Target, an acyl-CoA thioesterase from Bacteroidota: MMEEKINQSEVRQFRTVFPGTINSNGSLFGGLTMKWMDETAYISATRFSRRELFTIRVEKIRFLKTIRPDTFVELIAKVESEETYRINVKVEIFEEDRYSGNREKAVDGIFIFGCRDENSKLGKIAEKE

Starting design, a 63-residue minibinder: RKFIVLEEDGELWVLPKTEEDAGDPNTFDAFLFTLDGEVNYDEDQEPIVQEILKYLKENGILQ

The two are predicted to dock like this:
């Protein structure tokens, strides 16, 4: 039911961090990190709701460590809760050492999605299309 | 107020830092703007969004 629906919303994506995606300022990588998390969260929320969604905001995003070049990252998104007008998706990034396989959490945050009603206002998530 | 701006593929992630987060330099909220200044937000967030828009315009990031 709702518990199973939440469990089925889990999305995992793997990406390789190439040296060319990291810059000395961190700015470009930070934007790419946000984009990857938002895309992963969007899939999770869309699978959960089957609604046309948009990102409202991110709450309490934490940058716990720098993601190094030549590592793997796993992005894990899963619906945390559904509210009348919002879907809250927990997103985590784990950095995996290429050789040892050790994993460390690098980023986490809550991505919040909504949908529009026929008047372009925030629509109810559970309401039939 | 200080804002961190992260850009990728024409999307702007703006991370406001509040005084209550001053003791934790690595935790933020974030808003997603387009390069033409479109942004989605909850109604009670209007003041911070307007502050961000002003910052982005004053710094030449938005028109």
């Amino acid at each position: 039911m709702m518990e199973e629906k939440i469990n089925q919303s889990e999305v995992r994506q793997f990406r390789t961090v190439f040296p060319g995606t990291i810059n000395s300022n961190g700015s470009l990588f930070g934007g790419l990190t946000m984009k990857w998390m938002d895309e992963t969260a969007y899939i999770s929320a869309t699978r959960f709701s089957r609604r046309e969604l948009f990102t409202i905001r991110v709450e309490k995003i934490r940058f716990l460590k720098t993601i190094r070049p030549d590592t793997f990252v796993e992005l894990i998104a899963k619906v945390e809760s559904e509210e009348t007008y919002r879907i809250n998706v927990k997103v985590e990034i784990f950095e995996e050492d290429r050789y040892s396989g050790n994993r460390e959490k690098a980023v986490d945050g809550i991505f919040i999605f909504g949908c529009r009603d026929e008047n372009s206002k925030l629509g109810k998530i559970a309401e039939k299309e | 107020r200080k804002f961190i701006v992260l850009e990728e593929d024409g999307e702007l992630w703006v991370l406001p830092k509040t005084e209550e987060d001053a003791g934790d330099p690595n935790t933020f909220d974030a808003f997603l703007f387009t390069l033409d200044g479109e942004v989605n937000y909850d109604e009670d967030q209007e003041p911070i969004v307007q502050e961000i828009l002003k910052y982005l315009k004053e710094n030449g990031i938005l028109q």

The site combines a target strand, running from F54 to F63, with a helix bearing G30, G31, L32, M34, K35 and D38. Binder residues N26, F28 and A30, in and just before the third strand, pair with the target strand through backbone hydrogen bonds. Binder W13 lies against target M34, D38, V58 and F111, while binder L6, E8 and D9 meet the helix.

All structures and outcomes here come from computation, and none has been measured at the bench. Each mutant is made from, and compared with, the best design so far, called the parent.

## Mutant 1: D9->Y/Q45->D

With D9->Y/Q45->D, predicted affinity rises. Binder Q45, in the helix, only grazes target R57, whereas D45 rests against it and forms salt bridges with target R57 and R86. In a binder loop, Y9 gives up the salt bridge to target K35 and lies against that lysine instead. Binder D21 also gains a salt bridge to target K60. The new charge pairs plausibly outweigh the lost one, although the edits are not separated. This mutant becomes the parent.

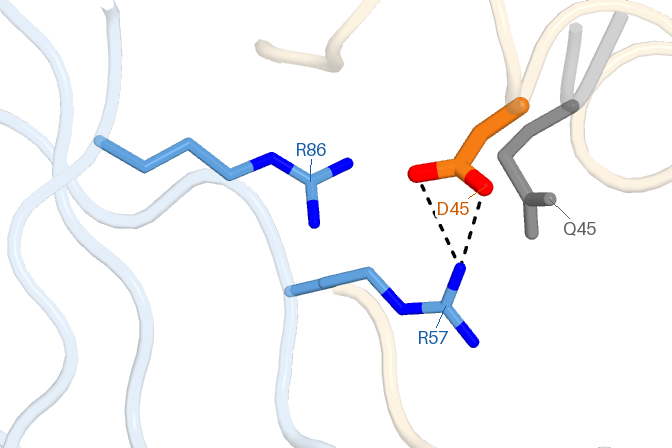
Binder Q45->D beside target R57 and R86, with the old side chain gray, the new one orange and target residues blue. Here and below, any dashes link polar atoms that lie close in one sampled model; some don't hold up in repeat predictions, and the text doesn't count them.

## Mutant 2: L15->I/Y41->F

L15->I/Y41->F is predicted to be strongly deleterious. Binder L15, in the second strand, leans on target F63, but I15 makes no lasting contact. Loop position 41 stays marginal to target I56 with either ring. Binder A30 loses its packing against target V58, and binder E20 and D21 lose their salt bridges to target K60, suggesting a wider disturbance that either edit could cause.

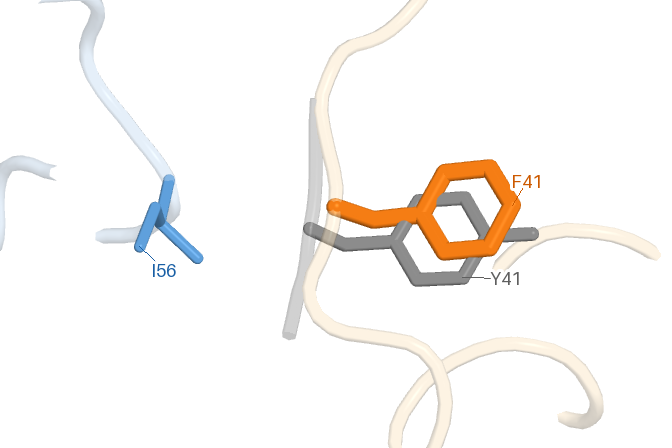
Binder Y41->F near target I56.

## Mutant 3: N40->Y/D42->Y

The N40->Y/D42->Y mutant comes out far behind in the prediction. In the parent, binder N40 touches target F54 and hydrogen-bonds to R116, while binder D42 touches target L122 and pairs with R86. The mutant cannot be placed reliably, so its contacts are unknown. Bulky rings may be poor substitutes for small polar loop residues beside these arginines.

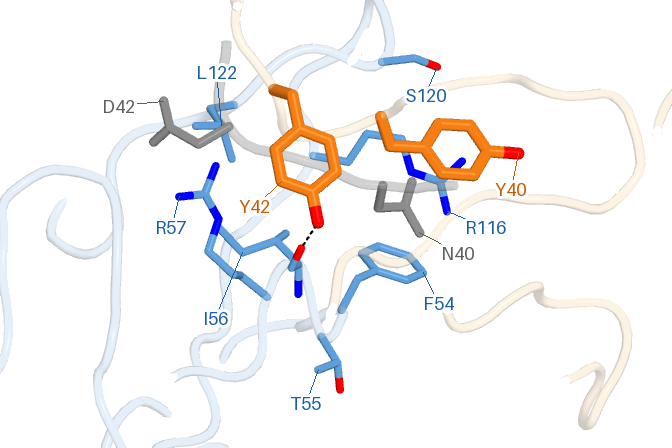
Binder N40->Y/D42->Y with target residues including F54, R57, R116 and L122.

## Mutant 4: Y9->D/K54->E

Y9->D/K54->E is expected to enhance affinity. Restoring aspartate at binder position 9 recovers the salt bridge to target K35, and binder E8 again lies against that lysine. Binder position 54, in the helix, has no stable target contact before or after. The recovered charge pair is the simplest explanation, though a longer-range electrostatic effect of E54 is possible. Both edits are carried forward alongside D45.

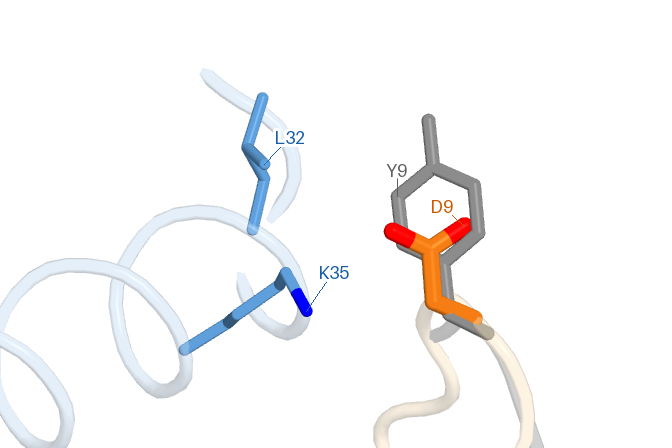
Binder Y9->D beside target L32 and K35.

## Mutant 5: L32->Y

Predicted affinity falls with L32->Y. Binder L32, in the third strand, only brushes target D38 and T55. The tyrosine finds no persistent contact, and binder D45 no longer packs against target R57. The position may lack room for a rigid aromatic ring.

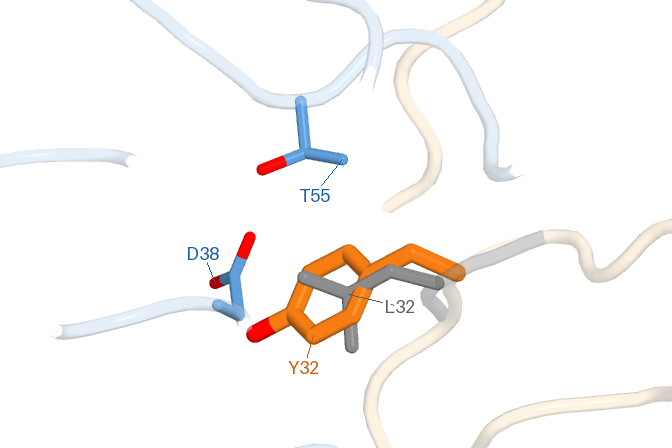
Binder L32->Y near target D38 and T55.

## Mutant 6: E8->F/D45->Q

E8->F/D45->Q is predicted to be severely damaging. The parent's E8, in the first strand, lies along target G31, L32 and K35, and its D45 pairs with target R57. No dependable arrangement of the complex emerges for the mutant. Both edits remove an acid beside a basic target residue, which may explain the result, but their shares are unknown.

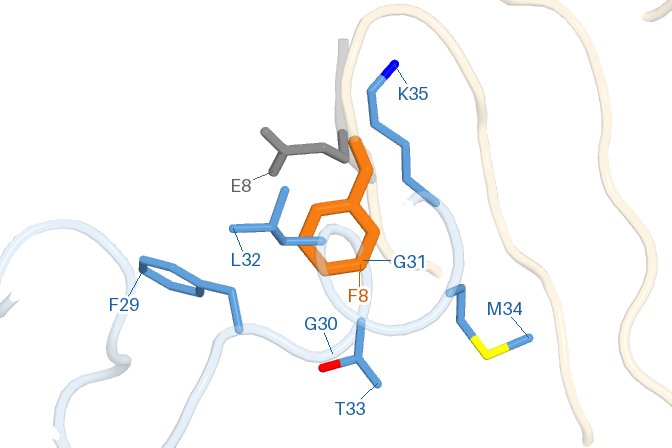
Binder E8->F, laid onto the parent's pose, with target residues F29 to K35.

## Mutant 7: E8->I/T27->S

With E8->I/T27->S, predicted affinity falls sharply. Binder E8 again gives way to a hydrophobic residue beside the target helix, and binder T27, which rests against target K60 and R62, loses its methyl group. The mutant's placement is too uncertain to assign contacts. D45 is retained here, so suspicion grows around position 8, although S27 may contribute.

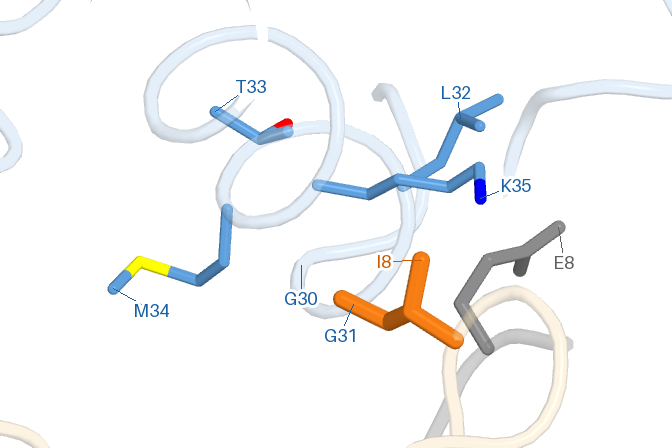
Binder E8->I, laid onto the parent's pose, with target residues G30 to K35.

## Mutant 8: E11->Y

E11->Y is predicted to be beneficial. Binder E11, in the second strand, lies at the edge of contact with target K35, and Y11 has no consistent target partner. Elsewhere, binder E20 regains a salt bridge to target K60, while binder W13 loses contact with target T55. These contacts do not clearly explain the gain. Y11 joins the parent.

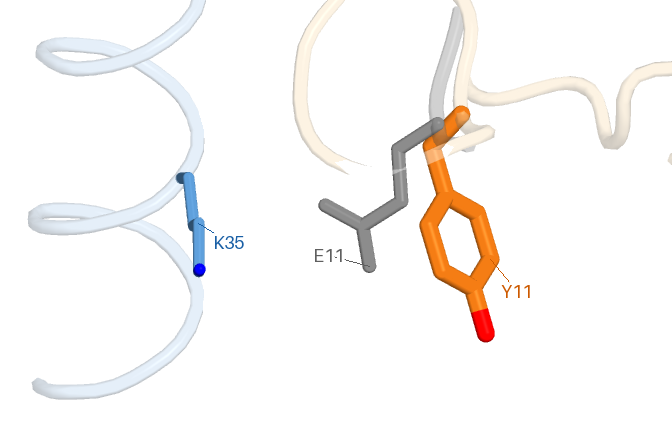
Binder E11->Y near target K35.

## Mutant 9: P16->Y

The P16->Y mutant comes out ahead in the prediction. Binder P16, in the second strand, does not engage the target, whereas Y16 hydrogen-bonds to target R57. Binder D29 also comes to rest against target E59. The tyrosine's reach and polar tip probably help, and removing proline may also suit the strand backbone. The edit is carried forward.

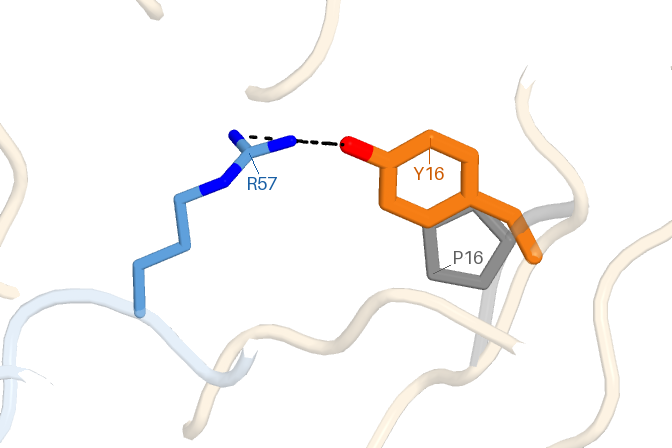
Binder P16->Y beside target R57.

## Mutant 10: L6->K/E20->D

L6->K/E20->D is expected to reduce affinity. Binder L6, in the first strand, covers target G30 and G31, but K6 keeps only G30. In a binder loop, the shorter D20 loses the salt bridge to target K60. Binder E8 gains a hydrogen bond to the backbone of target L32, apparently too little to compensate. Poorer coverage of the glycines or the acid's shorter reach could be responsible.

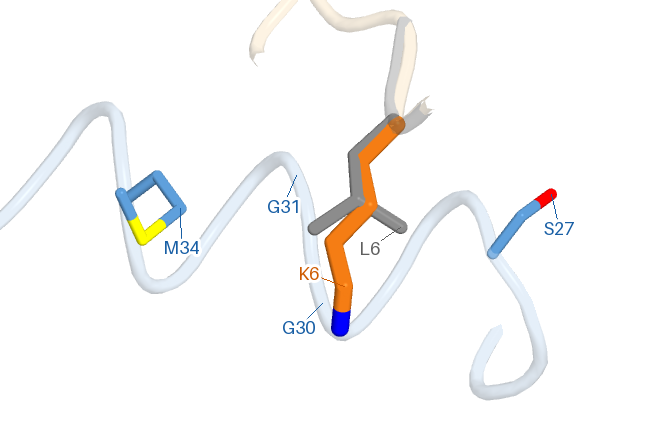
Binder L6->K with target S27, G30, G31 and M34.

## Mutant 11: L6->I/Y41->V

Predicted affinity falls steeply with L6->I/Y41->V. Like lysine, isoleucine at binder position 6 touches target G30 but not G31, and binder V41 loses the tyrosine's faint contact with target I56. Glycines leave the helix backbone exposed, and leucine's shape may fit that surface better. However, these small contact changes do not fully account for so large a drop.

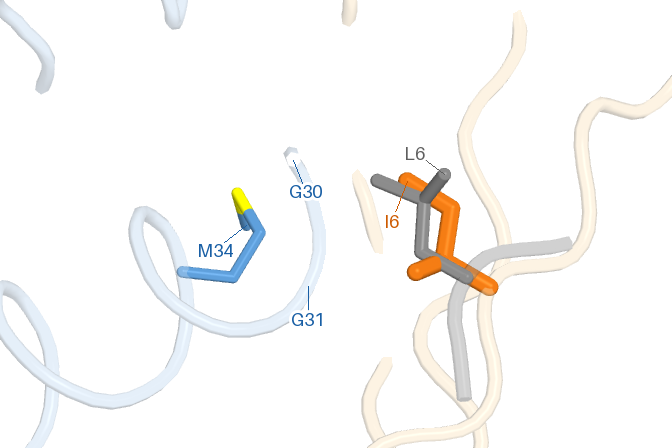
Binder L6->I with target G30, G31 and M34.

## Mutant 12: N26->L

N26->L is predicted to be neutral. This binder loop residue keeps its backbone hydrogen bond with target F63, an interaction that needs no particular side chain. Leucine adds contact with target L64 without evident benefit, and the parent keeps N26.

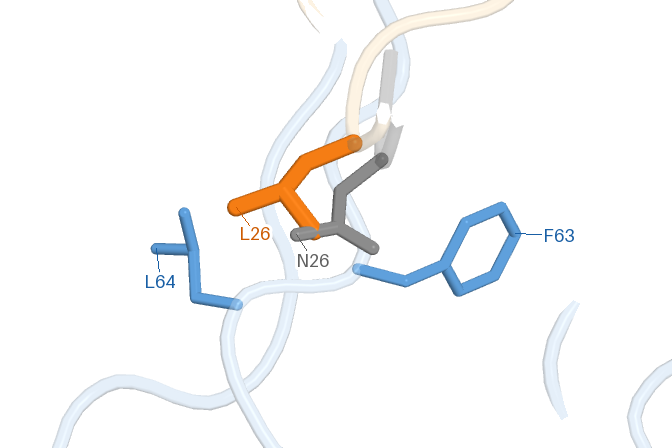
Binder N26->L beside target F63 and L64.

## Mutant 13: E8->L/N40->K

E8->L/N40->K is expected to reduce affinity greatly. Binder L8 still lies against target G31, L32 and K35, but offers the lysine no opposite charge. Binder K40 stays on target F54 and touches R116, yet loses the hydrogen bond and brings a positive charge next to that arginine. Since packing persists at both positions, the loss probably reflects charge and hydrogen bonding at one or both.

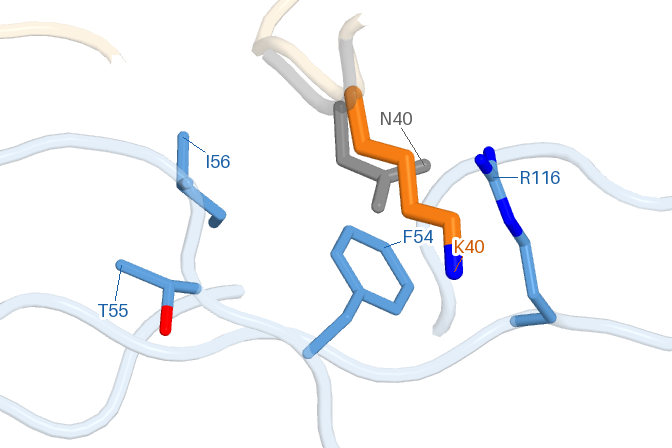
Binder N40->K with target F54, T55, I56 and R116.

## Mutant 14: D29->T

D29->T is predicted to be deleterious. Binder D29, in the third strand, forms a salt bridge with target R57, touches E59 and hydrogen-bonds to the K60 backbone. Threonine merely rests against R57. Binder Y16 also loses its hydrogen bond to target R57, and binder D21 its salt bridge to target K60, though binder D42 gains one to R57. The carboxylate at 29 appears to organize a polar network that threonine cannot sustain.

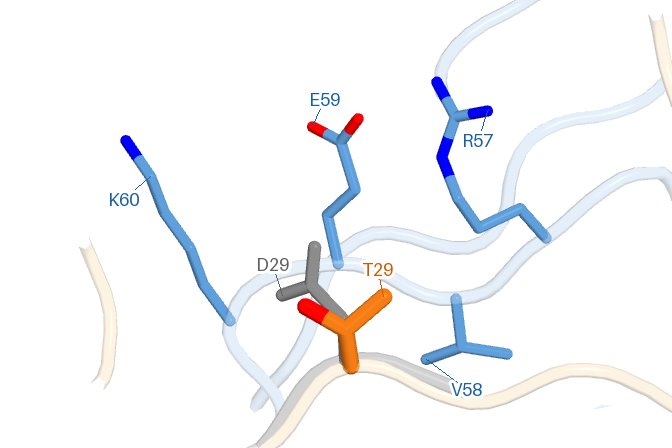
Binder D29->T with target R57, V58, E59 and K60.

## Mutant 15: E8->D/F28->H

E8->D/F28->H is predicted to be tolerated, with little net change. Binder D8 stays against target G31 and L32 and forms a salt bridge with K35. Binder H28 preserves the backbone pairing with target K60 and I61 but loses contact with F63. Binder L15 shifts from target F63 to I61, and binder N26 loses its backbone bond to F63. Gains and losses may cancel, and neither edit is kept.

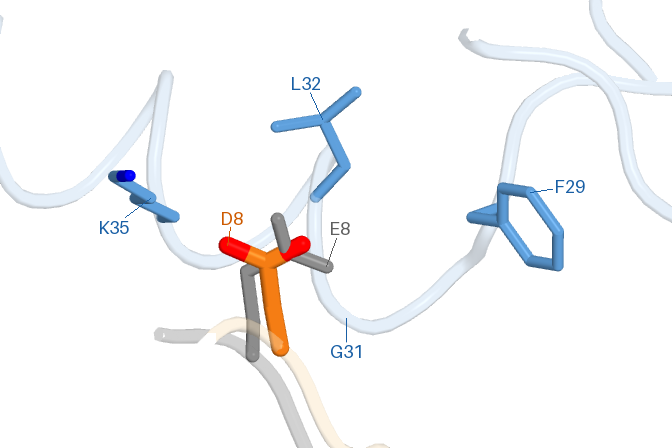
Binder E8->D with target F29, G31, L32 and K35.

## Mutant 16: L32->F

The L32->F mutant comes out behind in the prediction. Binder F32 lacks even the leucine's light contact with target D38 and T55, and binder D9 stops packing against target K35. Because tyrosine fares similarly here, the ring is a likelier cause than the hydroxyl.

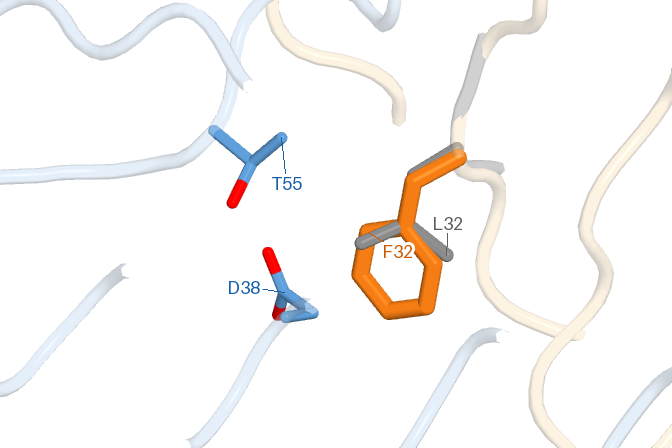
Binder L32->F near target D38 and T55.

## Mutant 17: D21->S

Predicted affinity is essentially unchanged by D21->S. Serine in this binder loop loses the salt bridge to target K60 and finds no lasting replacement. Neighboring binder E20 also pairs with that lysine, which may make D21 dispensable. The parent is retained.

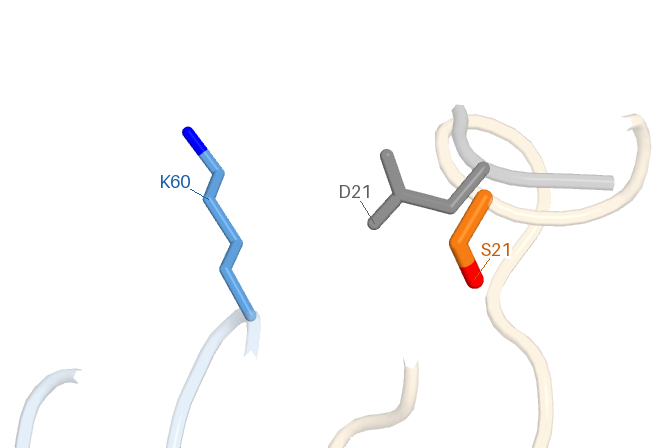
Binder D21->S near target K60.

## The final design and the target's preferences

The best design overall is mutant 9: RKFIVLEEDGYLWVLYKTEEDAGDPNTFDAFLFTLDGEVNYDEDDEPIVQEILEYLKENGILQ

It carries E11->Y/P16->Y/Q45->D/K54->E relative to the start, with position 9 back at aspartate. It comes out far ahead of the starting design in the prediction, and its interface is modelled with confidence.

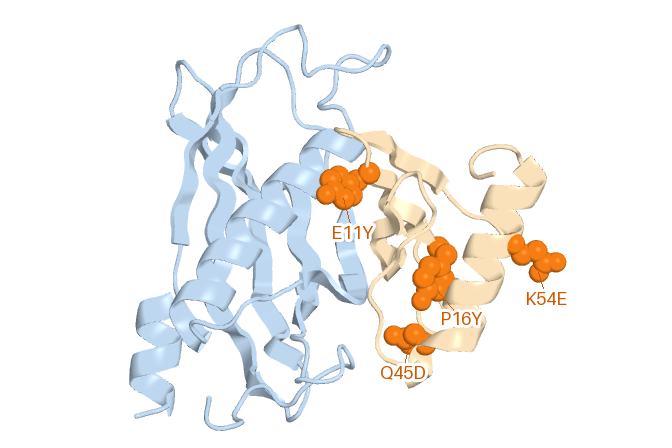
The final complex, with the target pale blue, the binder pale orange and side chains that differ from the start as orange spheres.

The predictions favor a binder that pairs its backbone with the target strand through positions 26, 28 and 30, with hydrophobic side chains alongside. Binder L15 and F28 meet target F63, binder L6 covers target G30 and G31, and binder W13, which is never varied, sits among target M34, V58 and F111.

Around this core, the predictions favor acids and hydrogen-bonding groups facing the target's basic residues. Target R57 is met by binder D29, D45 and Y16, with single edits supporting D29 and Y16. Target K35 appears to prefer acids at binder positions 8 and 9, and target R116 a small neutral polar residue such as binder N40, although this evidence comes from paired edits. Near target K60, binder D21 can be spared while E20 remains. Tyrosine is also favored over glutamate at binder position 11, for no clear structural reason.

The predictions argue against aromatic rings at binder position 32 and against losing the carboxylate at 29. Less certainly, since these edits are never isolated, they also disfavor hydrophobic residues at binder position 8, bulky or basic residues at 40, and replacement of the leucines at 6 and 15.